# Editing an antibody against a CPXCG motif-containing protein

The target is a small CPXCG motif-containing cysteine-rich protein from Gammaproteobacteria. The binder, an antibody Fv, sits on a site where a largely nonpolar loop runs beside strands rich in charged residues.

Target sequence: MTAQGLQESSVYCPYCGESISVLLNPEDVGLDYIEDCQVCCRPIEFRLREQAGGWLEAEVRSDVE

Starting antibody: VH: EVQLQQSGPELVKPGASVKMSCKASGYTFTDYFMHWVKQKPGQGLEWIGFIDPYTDYTKYNEKFKGKATLTSDKSSSTAYMELSSLTSKDSAVYYCARDNFGKGGLLYWGQGTTLTVSS VL: DVLMTQTPLSLPVSLGDQASISCRSSQSNLSSNVNNLFEWYLQKPGQSPKLLIYKISNRDSGVPDRFSGSGSGTDFTLKISRVEAEDLGVYYCFQPGSRGSTFGGGTKLEIK

The structures and all effects on binding come from computation rather than experiment. HC and LC mark the antibody's heavy and light chains, and residues without a chain label belong to the target. Numbering is sequential along each chain.

At the start, HC D52 and HC D99 form salt bridges with R49 and R47, respectively. HC F101 lies across the strands, HC F33 reaches from G30 to those arginines, and the light chain meets E27, L31 and Y33. Each round edits the parent sequence, meaning the best design so far.

## Round 1: LC V34H

What does LC V34H do in CDR-L1? The variant is predicted to bind more tightly and becomes the parent sequence. Valine packs against L31 and Y33, whereas the more polar histidine finds no lasting partner here. Elsewhere, HC F101 gains contact with E45 and HC F33 leaves R49. The local contacts do not explain the gain.

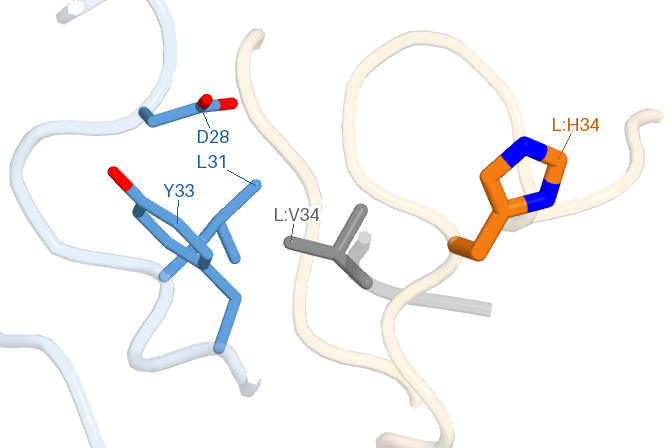
LC V34H near D28, L31 and Y33, with the old side chain gray, the new one orange and target residues blue. Only one of the repeated predictions is pictured each time, with dashes for its possible hydrogen bonds; the discussion ignores those that don't recur across predictions.

## Round 2: HC F33M/LC L37M

How do the methionines of HC F33M/LC L37M fare? This pair is predicted to bind far more weakly. HC M33 keeps the ring's contacts with G30 and R47, but LC M37 only grazes D32, where leucine rested on L31. HC F101 also loses its backbone hydrogen bond to R61. Flexible methionine may support the interface less well, though either edit could be responsible.

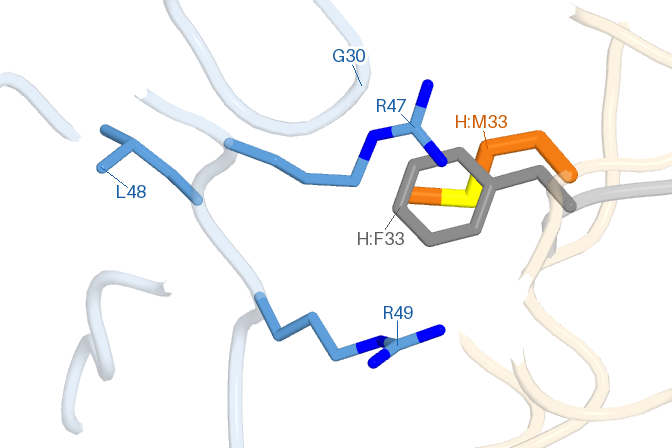
HC F33M beside G30, R47, L48 and R49.

## Round 3: LC N35Y/P96Y

What follows from LC N35Y/P96Y? The antibody is predicted to bind much more weakly. In the parent sequence, LC N35 lies against Y33 and LC P96, in CDR-L3, brushes L31. With both tyrosines present, the complex cannot be modelled reliably, perhaps because there is too little room for the rings.

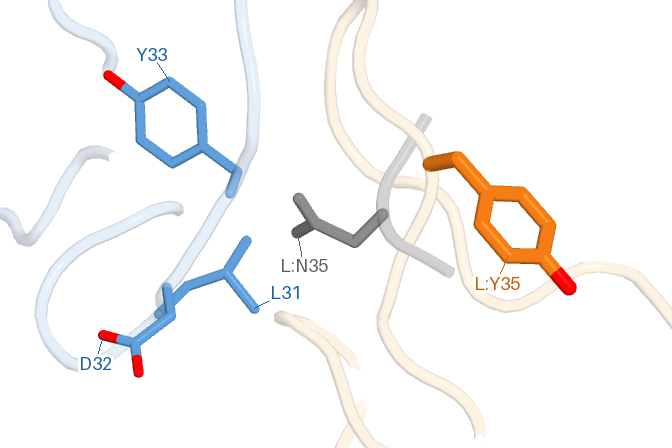
LC N35Y with L31, D32 and Y33.

## Round 4: HC Y57F/K103H

Does HC Y57F/K103H change binding? It is predicted to bind more tightly, and both edits are carried forward. HC F57, in CDR-H2, covers V29 and E50 as tyrosine did, so that packing needs no hydroxyl. In CDR-H3, HC H103 lightly touches R61, where lysine had no stable contact. Less positive charge near an arginine could help, but the two effects are not separated.

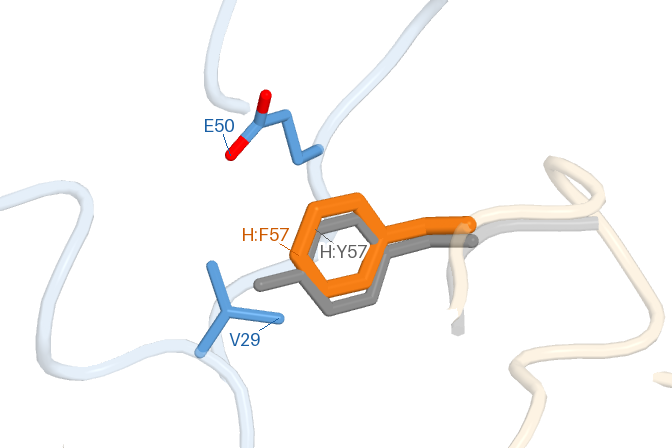
HC Y57F next to V29 and E50.

## Round 5: HC F33I/F101G

What happens when HC F33I/F101G replaces two rings? The result is predicted to bind far more weakly, with no dependable binding position. HC F33 had rested on G30 and R47, while HC F101 spanned E45, F46, R47, E59, V60 and R61. Glycine has no side chain to cover that surface, a plausible cause, although the isoleucine may contribute.

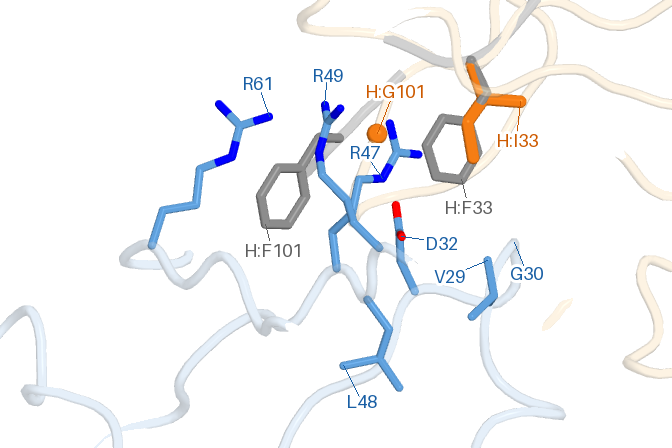
HC F33I/F101G laid onto the earlier design's pose, with V29, G30, D32, R47, L48, R49 and R61.

## Round 6: HC Y54E/F57Y

How does CDR-H2 respond to HC Y54E/F57Y? Predicted binding is about the same, so the parent sequence stays. HC E54 packs against R49 as tyrosine did, without forming a salt bridge, and HC Y57 keeps V29 and E50. Light-chain contacts that the parent makes with D28, L31 and Y33 lapse at no evident net cost.

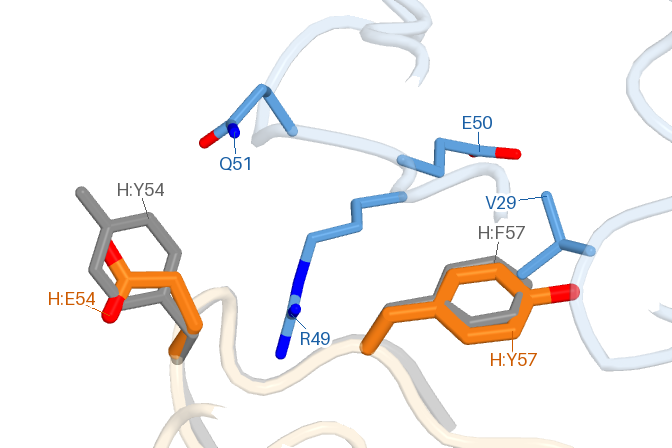
HC Y54E/F57Y among V29, R49, E50 and Q51.

## Round 7: HC F57V

What is the effect of HC F57V alone? The valine variant is predicted to bind much more weakly. Phenylalanine touches both V29 and E50, but the shorter valine reaches only E50. This suggests that being nonpolar is not enough here, and that the side chain must also span the gap between loop and strand.

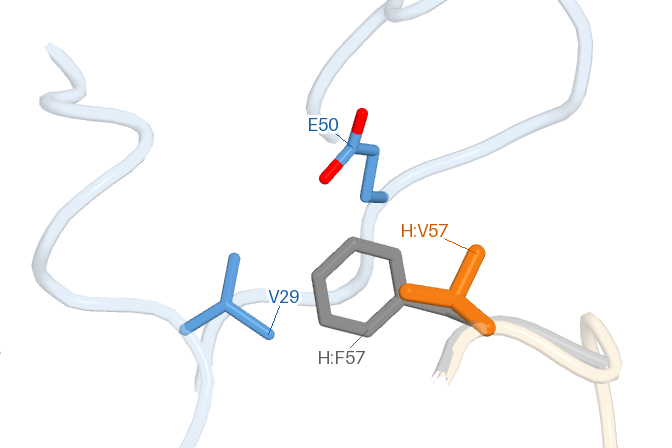
HC F57V with V29 and E50.

## Round 8: HC T55R/G102F

Where do the larger side chains of HC T55R/G102F lead? They give a design predicted to bind far more weakly. HC R55 gains a salt bridge with E57 but gives up threonine's hydrogen bond to the E50 backbone. HC F102 packs broadly, including on D32, E45 and F46, where glycine made only faint contacts. Meanwhile HC F101 loses E45, F46 and V60, so the new contacts may come at the expense of better ones.

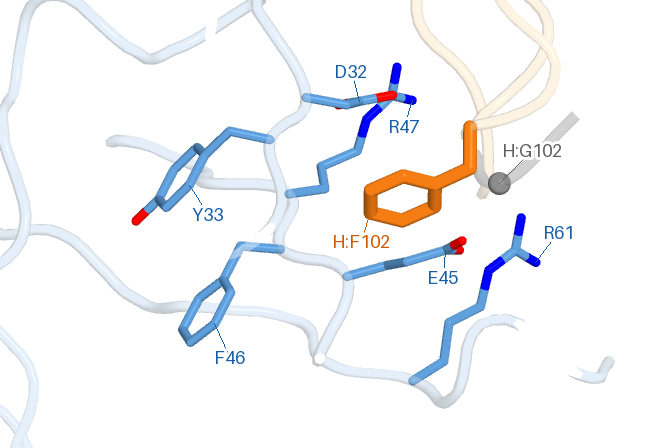
HC G102F amid D32, Y33, E45, F46, R47 and R61.

## Round 9: HC F50L/F101Y

What comes of HC F50L/F101Y? It is predicted to bind more weakly. HC L50 keeps G30 but loses V29. HC Y101 hydrogen-bonds to E59 and retains R47 and R61, yet no longer covers E45, F46 or V60. HC T55 also lets go of E50. Several new hydrogen bonds apparently fail to repay these losses.

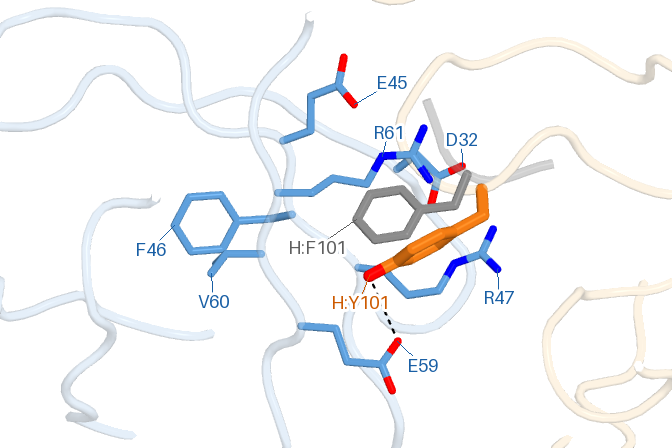
HC F101Y with D32, E45, F46, R47, E59, V60 and R61.

## Round 10: LC L30P

Does a proline in CDR-L1, LC L30P, make a difference? Predicted binding hardly moves, and the edit is not kept. Neither residue holds a steady contact with the target, which may explain the tolerance. Elsewhere, a backbone hydrogen bond from HC G102 to D32 appears as the one from HC F101 to R61 disappears.

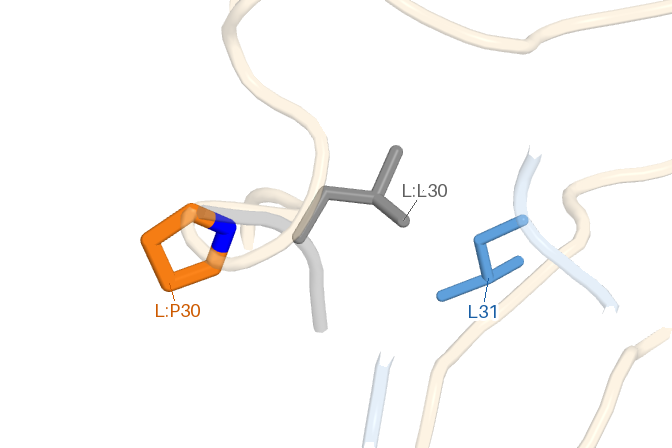
LC L30P and the target's L31.

## Round 11: HC F57M/LC N33L

How does HC F57M/LC N33L compare with the parent sequence? It is predicted to bind much more weakly. HC M57 still meets V29 and E50, and LC L33 meets Y33 as asparagine did, although HC F50 slips off V29. These changes say little about so large a drop. Together with round 7, it hints that HC position 57 prefers a flat ring, but the light-chain edit could share the blame.

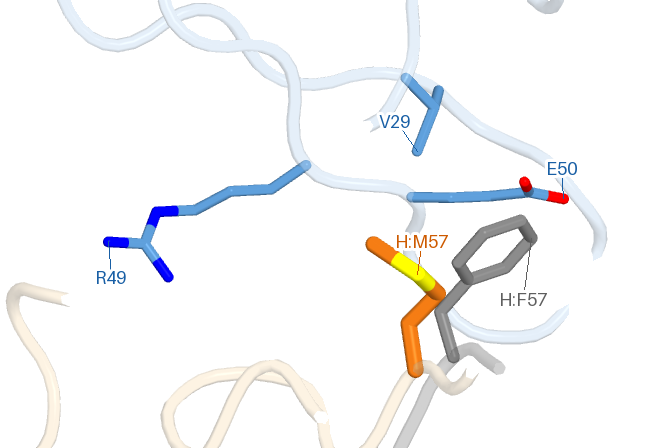
HC F57M beside V29, R49 and E50.

## Round 12: HC F33D/D52Y

What if HC F33D/D52Y trades a ring for an acid and an acid for a ring? The variant is predicted to bind far more weakly, and its placement is uncertain. The edits remove both the ring on G30 and R47 and the aspartate paired with R49. Tyrosine cannot supply that negative charge, and either loss could matter.

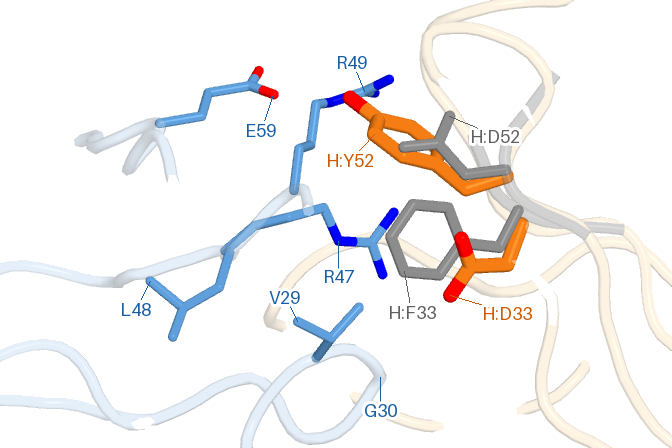
HC F33D/D52Y superimposed on the earlier design's pose, with V29, G30, R47, L48, R49 and E59.

## Round 13: HC D52G/D99R

What does replacing two aspartates in HC D52G/D99R do? This antibody is predicted to bind much more weakly, and no trustworthy complex emerges. The acids that paired with R49 and R47 are gone, and HC R99 would put a positive charge beside R47. Charge matching at these arginines probably helps hold the interface together.

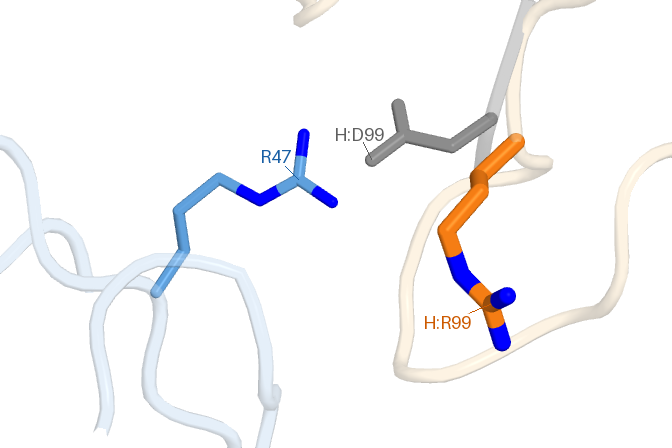
HC D99R laid onto the earlier design's pose, with R47.

## Round 14: LC N33F

How does an aromatic ring, LC N33F, fare in CDR-L1? It is predicted to bind about as tightly as the parent sequence, which is retained. Asparagine leans on Y33, while phenylalanine settles on no target residue. That contact therefore seems to contribute little.

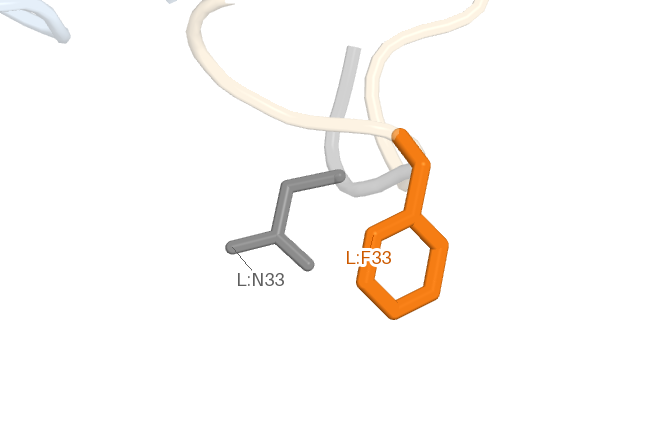
LC N33F with the old binder laid onto the new pose and no target residue near enough to draw.

## Round 15: HC T55K

What does the single edit HC T55K bring? The lysine variant is predicted to bind far more weakly. It forms a salt bridge with E57 and a hydrogen bond with Q51, but loses threonine's packing on E50 and its bond to that residue's backbone. HC F101 also leaves E45 and V60. Arginine showed a similar pattern in round 8, suggesting that compact threonine permits a fit that long basic side chains disturb.

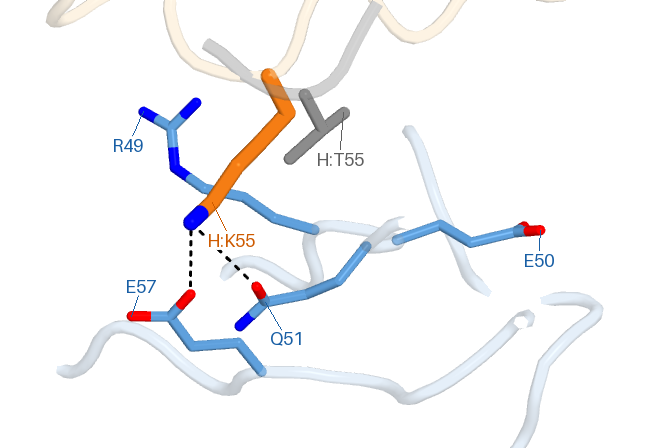
HC T55K near R49, E50, Q51 and E57.

## Round 16: HC Y32Q/Y54R

What happens when HC Y32Q/Y54R replaces two tyrosines? The design is predicted to bind far more tightly and becomes the parent sequence. In CDR-H1, HC Y32 only skimmed R47, R49 and R61, whereas HC Q32 hydrogen-bonds to R47, a natural partner for an amide oxygen. HC R54 keeps tyrosine's packing on R49 despite their like charges. HC D52 adds packing on R49, and HC F101 loses its backbone bond to R61.

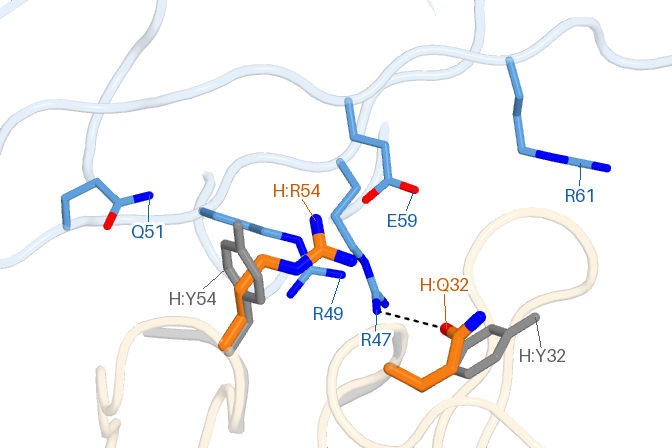
HC Y32Q/Y54R with R47, R49, Q51, E59 and R61.

## Round 17: LC L30R

Does adding a charge with LC L30R matter? Predicted binding is essentially unchanged, and leucine stays. Arginine forms a salt bridge with D28, where leucine had no regular partner. Such a pairing at the rim may barely repay the cost of shedding water and ordering a long side chain.

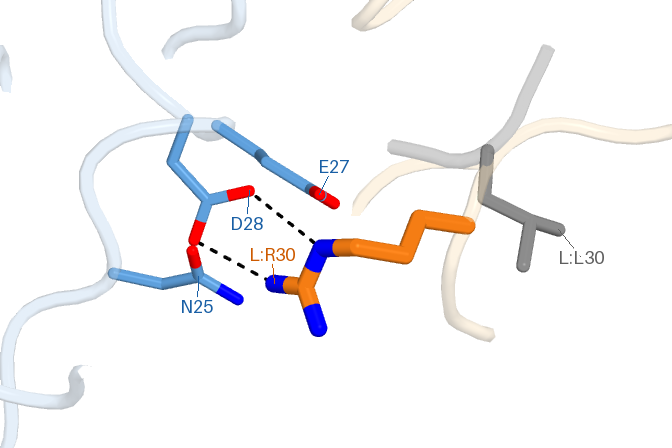
LC L30R near N25, E27 and D28.

## Round 18: HC R54E/F57Y

What does HC R54E/F57Y, with its charge reversal, do? The variant is predicted to bind about equally well, so the parent sequence stands. HC E54 removes the like-charge pairing but scarcely reaches R49, and HC Y57 keeps V29 and E50. This variant differs from that of round 6 only by HC Y32Q, yet matches a much better parent, which points to the glutamine as the main source of the gain in round 16.

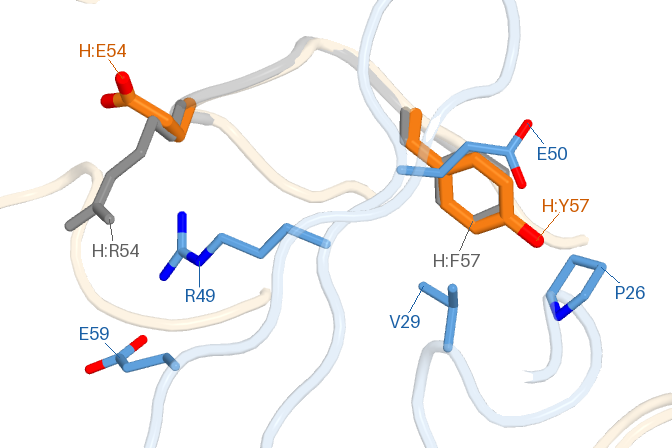
HC R54E/F57Y with P26, V29, R49, E50 and E59.

## The resulting design

The best design comes from round 16 and carries HC Y32Q/Y54R/Y57F/K103H and LC V34H. It is predicted to bind far more tightly than the starting antibody, with a confidently modelled interface.

Final antibody: VH: EVQLQQSGPELVKPGASVKMSCKASGYTFTDQFMHWVKQKPGQGLEWIGFIDPRTDFTKYNEKFKGKATLTSDKSSSTAYMELSSLTSKDSAVYYCARDNFGHGGLLYWGQGTTLTVSS VL: DVLMTQTPLSLPVSLGDQASISCRSSQSNLSSNHNNLFEWYLQKPGQSPKLLIYKISNRDSGVPDRFSGSGSGTDFTLKISRVEAEDLGVYYCFQPGSRGSTFGGGTKLEIK

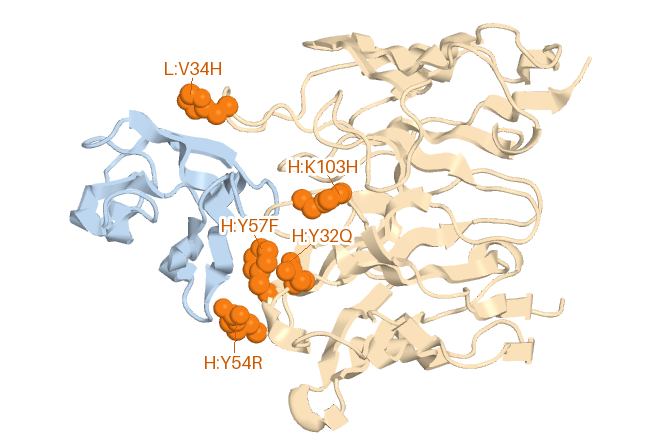
The final complex, with the target pale blue, the binder pale orange and side chains that differ from the start as orange spheres.

## What this target wants from a binder

The predictions favor polar partners for the target's central arginines: acids at HC D52 and HC D99 for R49 and R47, and a hydrogen-bonding amide at HC Q32 for R47. Around them, they favor aromatic packing, with HC F101 across the strands and HC F33 and HC F50 against the loop at G30. The evidence for those acids and rings comes from paired edits, so their individual shares are uncertain.

Single edits support a ring at HC position 57, spanning V29 and E50, and threonine at HC position 55, bonded to the E50 backbone. Phenylalanine and tyrosine both appear to serve as that ring. HC position 54 and LC positions 30 and 33 look more tolerant, and LC H34 is favored for reasons the contacts leave unclear.

The predictions argue against shrinking the central rings, removing the paired acids, putting long basic residues at HC position 55, or placing tyrosines at both LC positions 35 and 96. New salt bridges to D28 or E57 bring no predicted gain, and preserving the existing fit appears to matter more than adding contacts.